# Fitting a minibinder to a Rothia phage tail protein

The surface this binder covers on its target, a phage tail protein from Rothia, consists of threonine-rich strands and the loops beside them. The binder, 75 residues long, meets it with its first two helices and the loop that joins them.

The target sequence, possibly a single domain of the protein: MSSNAIGTTILGPGVLTLGSASSLHTMSNQVTSVKLVPKVDKDKGLTVLSGLKKGGARSESWTLEGKFIFDLGTADSTSDFLFENRGKDMPFTFTPATAREVTFTGTVTIESSDIGGDVDVDNQEVDFSFELVGEPTKKRTAAAGG

The starting binder: SNDEEMMEDILIAFTRFIARNGGRVSREMQRLFQELAKKVETKEEEIKEFKEMIRKAKSEKELMRSMKEMLKKLQ

Predicted structure:
Amino acid sequence: MSSNAIGTTILGPGVLTLGSASSLHTMSNQVTSVKLVPKVDKDKGLTVLSGLKKGGARSESWTLEGKFIFDLGTADSTSDFLFENRGKDMPFTFTPATAREVTFTGTVTIESSDIGGDVDVDNQEVDFSFELVGEPTKKRTAAAGG
Amino acid sequence: SNDEEMMEDILIAFTRFIARNGGRVSREMQRLFQELAKKVETKEEEIKEFKEMIRKAKSEKELMRSMKEMLKKLQ
């Protein structure tokens, strides 16, 4: 892909980290897909005593979802990290491969992936899905990089 | 607080370093980053020094050497 040789080639979907700087886990080496997914719900309106309808409330939630290679056999593996930290809220960063000047940050609740695998499958891929606490923040820091 | 914002900036700089170095990071690099981040997290001048080190580094080997040198200096 000659036209795609701009700067660096990133292996995989981008760079994904979990935890603060002092307790950081980099998922990037193992992830095969990462998405930051909004879900918008609107409640139906209500008929009030005057007979008029009031508009429904809008709510928004976000998940950080994707897939990674299941790997419990290695120390500091992503599978082990997610199991040990399930239920904890942690900061994350995500720098998509397609938009390297942008980093998304926020807080997720960690959940364990499925543990185990199918017979006759090497390097099994497992899903992860973490609900955000609040909304993600978009950061552009290219000017500081000067 | 200001320290927390500065530490987030370091993390973002490190994420950007990983991106410009192929999107992968060794386990040793991750360990060194965590260790140095913990030692500098309340020291504004050292936080700024660490951020600049990450921004300027051109390879994983260079960054690891620089981090080891800074860790020794902070002993």
């Amino acid at each position: 892909m000659s036209s795609n040789a701009i700067g660096t080639t990133i292996l995989g979907p981008g760079v994904l980290t979990l935890g603060s700087a002092s307790s950081l886990h980099t998922m990037s080496n193992q992830v095969t897909s990462v998405k930051l997914v909004p879900k918008v719900d609107k409640d139906k309106g209500l008929t009030v005593l005057s007979g008029l309808k009031k508009g429904g409330a809008r709510s928004e939630s976000w998940t950080l979802e994707g897939k990674f290679i299941f790997d419990l056999g290695t120390a500091d593996s992503t599978s082990d990290f997610l199991f040990e930290n399930r239920g904890k809220d942690m900061p994350f960063t995500f720098t998509p491969a397609t938009a390297r000047e942008v980093t998304f940050t926020g807080t997720v609740t960690i959940e364990s992936s499925d543990i185990g695998g199918d017979v006759d499958v090497d390097n099994q891929e497992v899903d992860f899905s973490f609900e955000l606490v609040g909304e993600p923040t978009k950061k552009r820091t290219a000017a500081a990089g000067g | 607080s200001n320290d927390e914002e500065m530490m987030e900036d370091i993390l973002i700089a490190f994420t950007r370093f990983i991106a410009r170095n192929g999107g992968r990071v060794s386990r040793e690099m991750q360990r060194l980053f965590q260790e140095l981040a913990k030692k500098v997290e309340t020291k504004e001048e050292e936080i700024k020094e660490f951020k600049e080190m990450i921004r300027k580094a051109k390879s994983e080997k260079e960054l690891m050497r620089s981090m080891k040198e800074m860790l020794k200096k902070l002993q």

All structures here are computed rather than measured, so read every effect on binding as a prediction. Each step makes two substitutions in the binder and is compared with the parent, the best design up to that point. Substitutions are carried forward only when a step produces a new parent.

## 1. Positions 12 and 55

What do p.Ile12Ala in helix 1 and p.Arg55Tyr in helix 3 do together?

The modelled interaction gets weaker. Binder Ile12 rests against target Thr103, Thr105 and Lys139, whereas alanine only grazes Thr93 and Thr103. Neither residue at position 55 holds a contact, so the lost nonpolar packing is the likelier cause, and a new salt bridge from binder Asp9 to target Lys139 apparently cannot compensate.

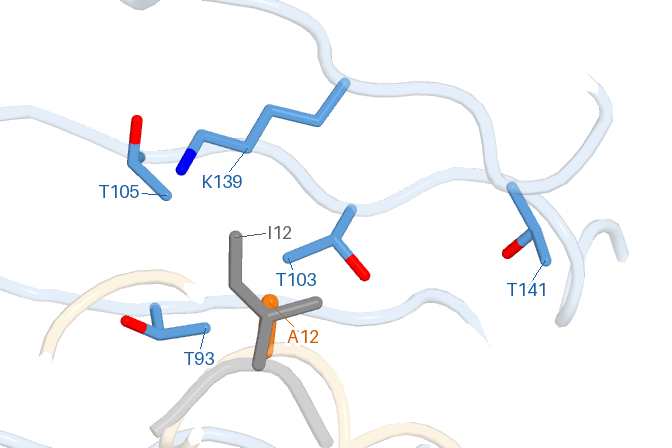
The p.Ile12Ala site, with the old side chain gray, the new one orange, and target residues including Thr103, Thr105 and Lys139 blue. In every panel, a dashed line is a polar contact in that particular model; only those that persist from model to model count as bonds in the text.

## 2. Positions 14 and 24

How does the binder fare with p.Phe14Trp in helix 1 and p.Arg24Lys in the loop?

It is predicted to bind much more weakly. Binder Phe14 lies against target Leu24, but the larger tryptophan only brushes Leu24 and Thr26. Binder Arg24 leans on target Leu11 and Asn29, while lysine hardly reaches Asn29. Both sites lose packing, so either could be responsible.

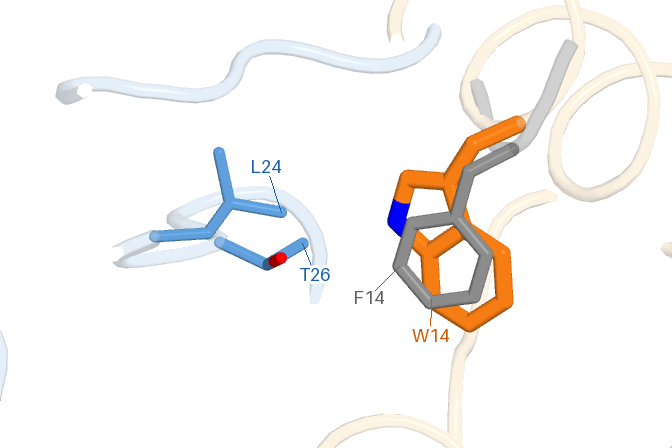
The p.Phe14Trp substitution beside target Leu24 and Thr26.

## 3. Positions 16 and 25

What follows from p.Arg16Glu in helix 1 and p.Val25Glu in the loop?

The variant scores below the parent. Binder Glu16 keeps arginine's hydrogen bonds to target Thr103 and Thr141 but loses contact with target Glu101, perhaps through charge repulsion. Binder Glu25 preserves valine's contacts with target Thr26 and Asn29, although nearby binder Gln30 loses its bond to the Thr26 backbone.

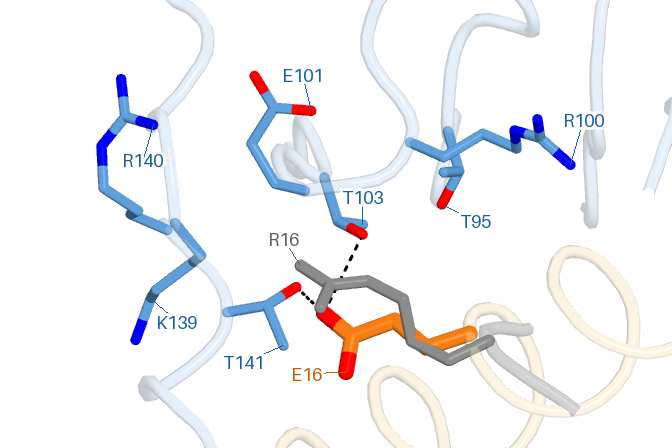
The p.Arg16Glu substitution with target Glu101, Thr103 and Thr141.

## 4. Positions 25 and 34

What is the effect of p.Val25His together with p.Gln34Tyr in helix 2?

The pair is predicted to diminish binding sharply. Histidine retains valine's contacts. Binder Tyr34 still touches target Ser22 and Ser23, but gives up glutamine's packing and backbone hydrogen bond at Leu24. Binder Gln30 also loses both bonds to target Thr26. Disruption of the bonding along this target loop is a plausible explanation.

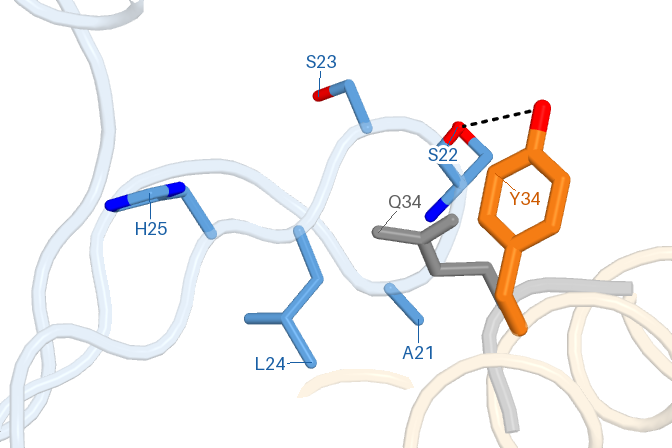
The p.Gln34Tyr substitution beside target Ser22, Ser23 and Leu24.

## 5. Positions 20 and 21

What happens with p.Arg20Lys and p.Asn21Glu, at the end of helix 1?

The variant scores level with the parent, which stays. The backbone hydrogen bond from binder position 20 to target Thr8 disappears, and lysine merely skims target Arg100. Position 21 loses its faint touch on Thr8. These contacts seem to contribute little.

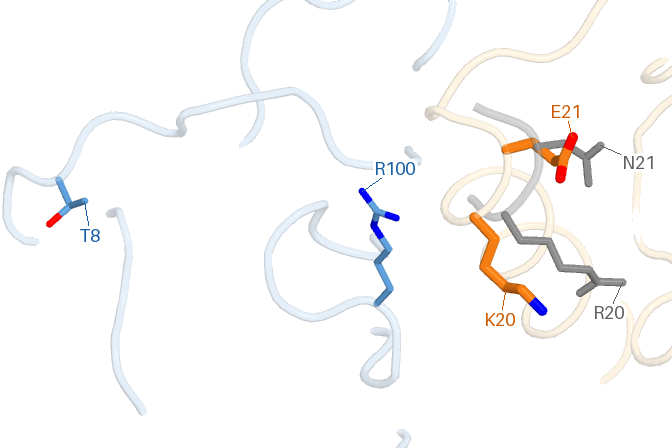
The p.Arg20Lys and p.Asn21Glu substitutions with target Thr8 and Arg100.

## 6. Positions 24 and 38

How does p.Arg24Lys behave alongside p.Lys38Gln in helix 2?

Predicted binding is essentially unchanged. Binder Lys24 lies against target Asn29 but loses Leu11, while binder Gln38 keeps the contact with target Ser22 and adds a hydrogen bond to its backbone. Since lysine is tolerated here, tryptophan becomes the likelier culprit in step 2.

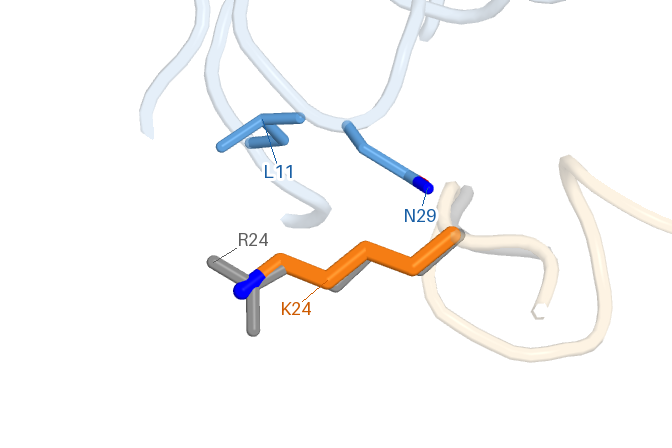
The p.Arg24Lys substitution with target Leu11 and Asn29.

## 7. Positions 8 and 20

What comes of p.Glu8Tyr and p.Arg20Met, both in helix 1?

The modelled interaction stays about as strong. Binder Glu8 forms a salt bridge with target Lys139; tyrosine instead rests on Pro91 and Thr105, and that packing may offset the lost charge pair. Binder Met20, like lysine before it, loses the bond to target Thr8 and only grazes Arg100.

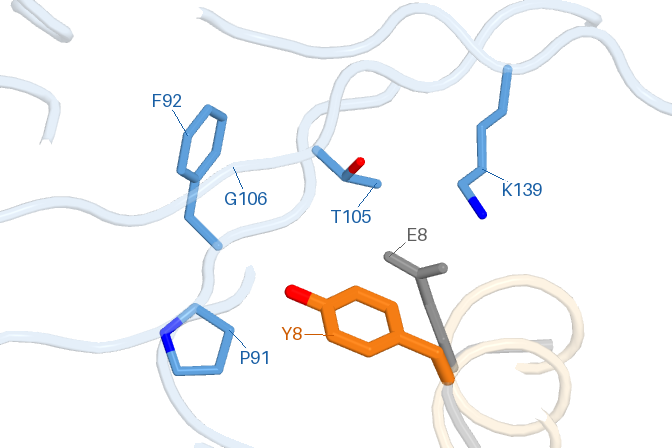
The p.Glu8Tyr substitution with target Pro91, Thr105 and Lys139.

## 8. Positions 15 and 39

Where do p.Thr15Ser in helix 1 and p.Lys39Leu in helix 2 leave the design?

It is predicted to bind more tightly and becomes the parent, carrying both forward. Binder Thr15 touches target Val15 and hydrogen-bonds to Thr93; serine, one methyl group smaller, bonds to Thr95 instead. A smaller side chain may seat the helix better on the strands. Position 39 has no lasting contact with either residue, but an indirect contribution from leucine cannot be excluded.

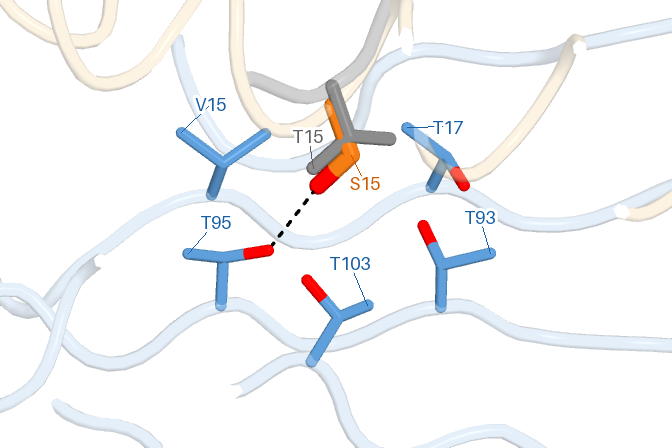
The p.Thr15Ser substitution with target Val15, Thr93 and Thr95.

## 9. Positions 8 and 16

How do p.Glu8Thr and p.Arg16Leu compare with this parent?

The variant is inferior by the score. In the parent, binder Glu8 bonds to target Thr105 and Lys139, and binder Arg16 to target Thr103 and the Lys139 backbone. Threonine makes no lasting contact, and leucine, whose side chain cannot hydrogen-bond, simply rests on target Thr141. Losing polar contacts at both sites probably explains the decline.

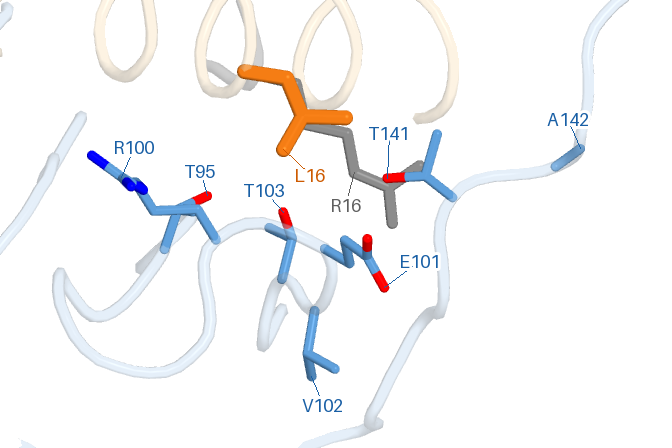
The p.Arg16Leu substitution with target Glu101, Thr103 and Thr141.

## 10. Positions 16 and 19

What do p.Arg16Gln and p.Ala19Glu in helix 1 produce?

Predicted binding hardly moves, and neither is kept. Binder Gln16 hydrogen-bonds to target Thr103 and Thr141. Binder Glu19 trades alanine's backbone bond to target Arg100 for a salt bridge, and extends over Val15, Thr95 and Ala97. Elsewhere, binder Arg31 loses its salt bridge to target Asp76, so gains and losses may cancel.

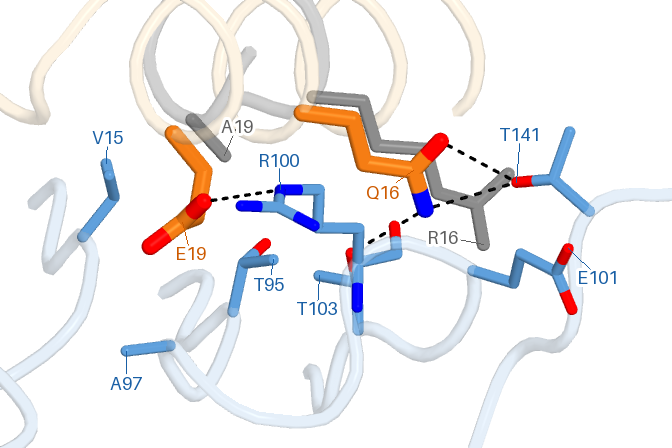
The p.Arg16Gln and p.Ala19Glu substitutions with target Thr95, Arg100, Thr103 and Thr141.

## 11. Positions 15 and 37

What results from p.Ser15Met with p.Ala37Asp in helix 2?

The variant scores far below the parent, and cannot be placed reliably on the target. In the parent, binder Ser15 bonds to target Thr95 and binder Ala37 sits against target Ala21. Methionine may crowd the strands, or aspartate may press a charge against a nonpolar neighbour; the two effects cannot be separated.

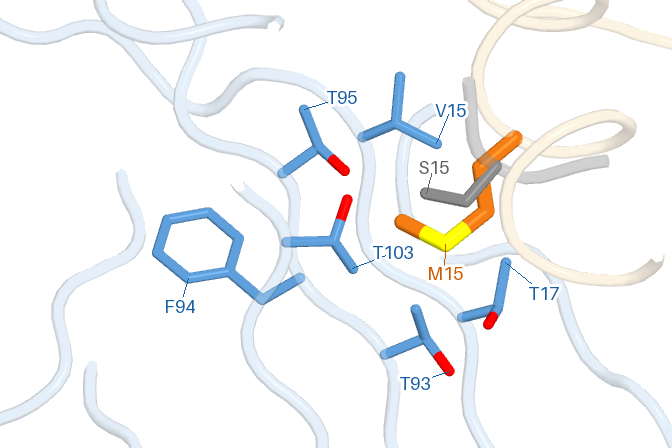
The p.Ser15Met site with target Val15, Thr93 and Thr95.

## 12. Positions 27 and 34

How does helix 2 respond to p.Arg27Asn and p.Gln34Asn?

The modelled interaction gets much weaker. Binder Asn34 retains glutamine's contacts with target Ser22, Ser23 and Leu24, including the backbone bond. Binder Asn27, however, loses arginine's contact with target Asp76, and binder Arg31 loses its salt bridge there too. Releasing this acidic residue may be costly, although the shorter amide at 34 could impose strain that the contacts do not reveal.

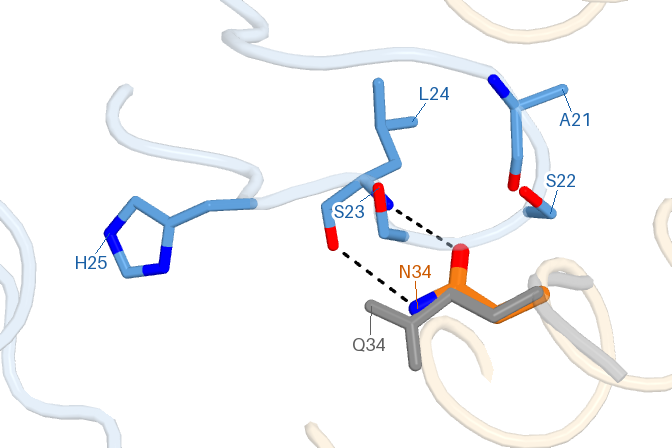
The p.Gln34Asn substitution beside target Ser22, Ser23 and Leu24.

## 13. Positions 12 and 19

What is the outcome of p.Ile12Glu with p.Ala19Met?

This combination is predicted to diminish binding. Binder Met19 spreads across target Gly14, Val15, Thr95, Ala97 and Arg100, but binder Glu12 keeps only Thr103 of isoleucine's partners. Binder Ser15 and Arg16 also lose their hydrogen bonds to the target, suggesting that one or both substitutions shift helix 1.

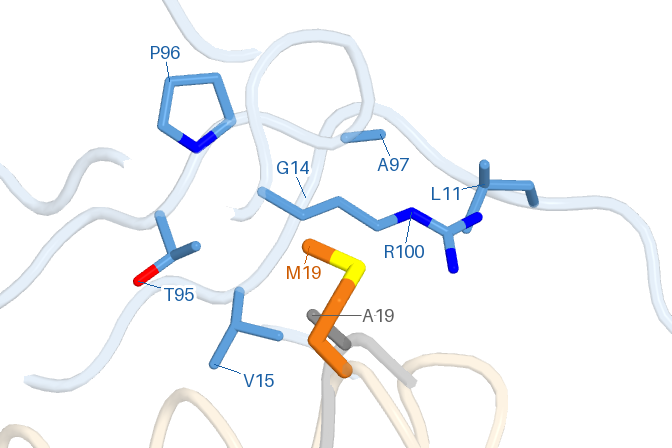
The p.Ala19Met substitution with target Val15, Thr95, Ala97 and Arg100.

## 14. Positions 30 and 37

What happens when helix 2 receives p.Gln30Ile and p.Ala37Leu?

Predicted binding falls steeply, and no dependable bound arrangement emerges. The parent's Gln30 hydrogen-bonds to the backbone of target Leu24 and Thr26 and to the Thr26 side chain, which an isoleucine side chain cannot do. Leucine may also be too large for the space facing target Ala21.

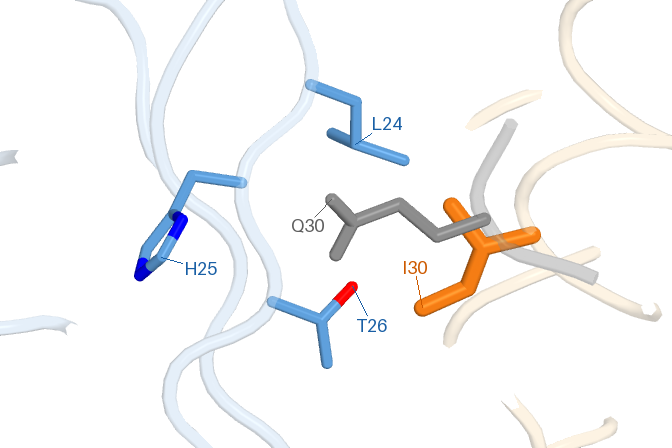
The p.Gln30Ile site with target Leu24, His25 and Thr26.

## 15. Positions 16 and 18

How does p.Arg16Gln fare when paired with p.Ile18Leu in helix 1?

The design is superior by the score, and both substitutions pass into the new parent. Binder Gln16 gives up arginine's bond to the target Lys139 backbone, but bonds to Thr103 and Thr141 and rests against Glu101. Its amide, both donor and acceptor, suits threonine hydroxyls. Binder Leu18 touches target Val15 just as isoleucine does, while binder Leu11 shifts from target Ser20 and Ala21 to Thr93. Gln16 brings no net gain in step 10, so the benefit may depend on the pairing.

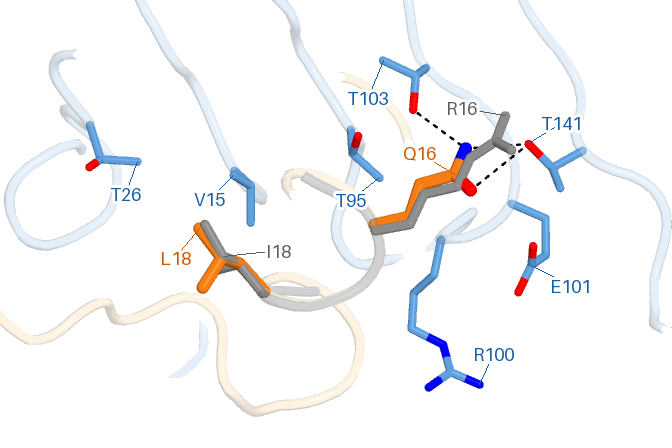
The p.Arg16Gln and p.Ile18Leu substitutions with target Val15, Glu101, Thr103 and Thr141.

## 16. Positions 30 and 55

What do p.Gln30Glu and p.Arg55Met change?

The variant scores about the same, so the parent stays. Binder Glu30 has glutamine's reach and keeps both bonds to target Thr26. It loses the bond to the Leu24 backbone, as expected if that requires a donor. Position 55 gives up only a glancing contact with target Thr141.

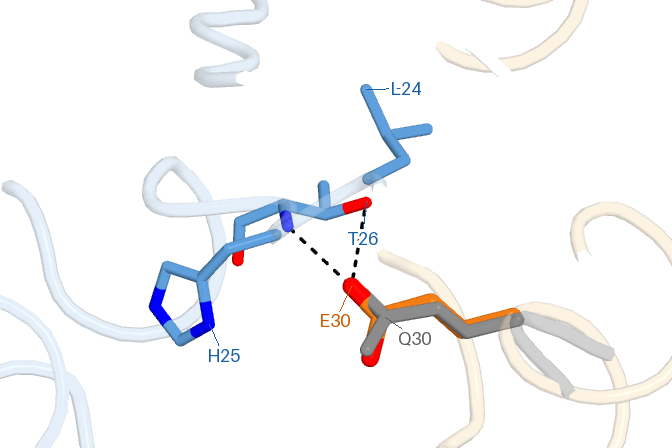
The p.Gln30Glu substitution with target Leu24, His25 and Thr26.

## 17. Positions 19 and 34

What is the effect of p.Ala19Gln with p.Gln34His?

The binder is predicted to bind far more weakly. Binder Gln19 loses target Arg100 but bonds to the Ala97 backbone. Binder His34 bonds to the backbone of target Ser22 and abandons Leu24, while binder Gln30 loses its bond to the target Thr26 backbone. The resemblance to step 4 suggests that a ring at 34 fits this loop poorly.

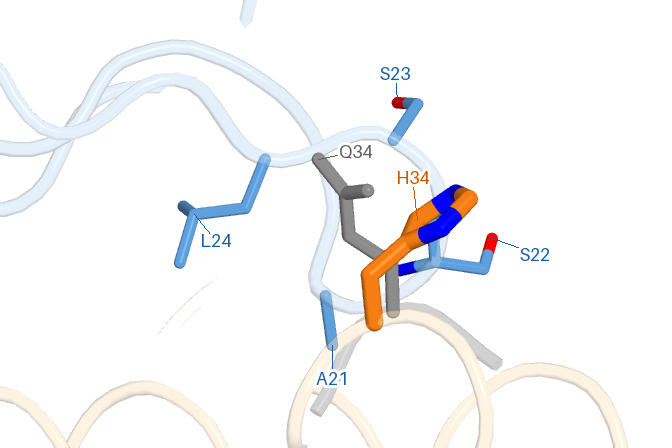
The p.Gln34His substitution beside target Ser22, Ser23 and Leu24.

## 18. Positions 15 and 30

What follows from p.Ser15Tyr and p.Gln30Asp?

The variant is greatly inferior by the score, and its position on the target is uncertain. Tyrosine may be too bulky where binder Ser15 bonds to target Thr95, and aspartate may be too short to reach target Thr26 as glutamine and glutamate do. Either could account for the result.

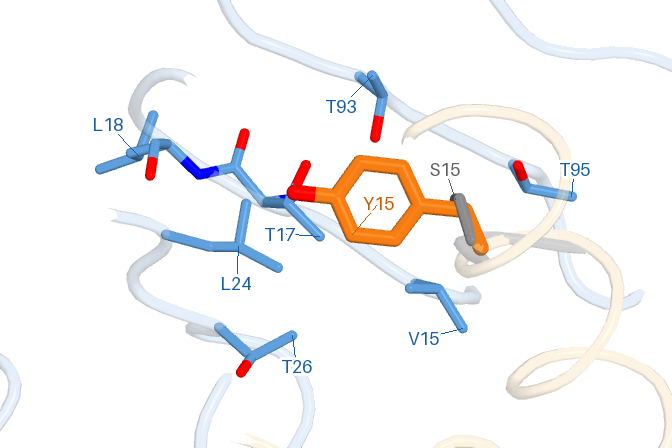
The p.Ser15Tyr variant laid onto the parent's pose, with target Val15, Thr93 and Thr95.

## What this target wants from a binder

The best design comes from step 15 and carries p.Thr15Ser, p.Arg16Gln, p.Ile18Leu and p.Lys39Leu. It scores above the starting binder, and its interface is modelled with confidence.

Its sequence: SNDEEMMEDILIAFSQFLARNGGRVSREMQRLFQELAKLVETKEEEIKEFKEMIRKAKSEKELMRSMKEMLKKLQ

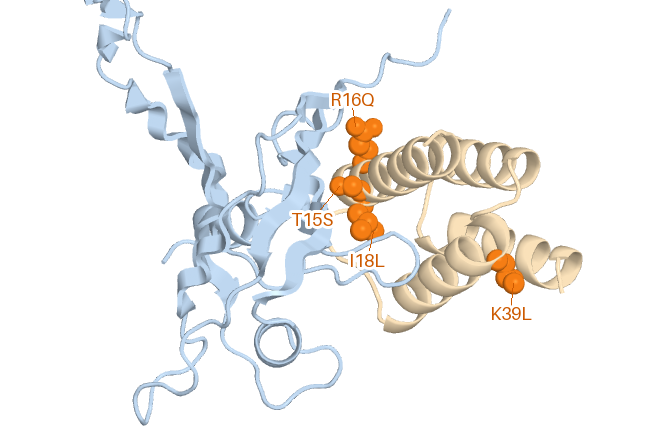
The final complex, with the target pale blue, the binder pale orange and the side chains that differ from the start as orange spheres.

Because substitutions come in pairs, preferences at single positions are inferences. On helix 1, the predictions favor nonpolar packing by binder Leu11, Ile12, Phe14 and Leu18 against target Leu24, Val15 and the strand threonines. They favor a small hydroxyl at 15 for target Thr95 and a neutral amide at 16 for target Thr103 and Thr141. Binder Glu8 pairs with target Lys139, though tyrosine is tolerated there.

On helix 2, they favor glutamine or glutamate at 30 to bond with target Thr26, glutamine at 34 for the target Leu24 backbone, and Arg27 facing target Asp76. Binder Phe33 covers target Ala21 and Leu24, with small Ala37 beside it.

The predictions argue against bulk at binder positions 15 and 37, tryptophan at 14, alanine or glutamate at 12, leucine or glutamate at 16, and isoleucine or aspartate at 30. Every variant that replaces Gln34 scores far below its parent. Extra contacts from a larger residue at 19 bring no predicted gain in the pairs tried, while positions 20, 21, 24, 38 and 55 appear more forgiving.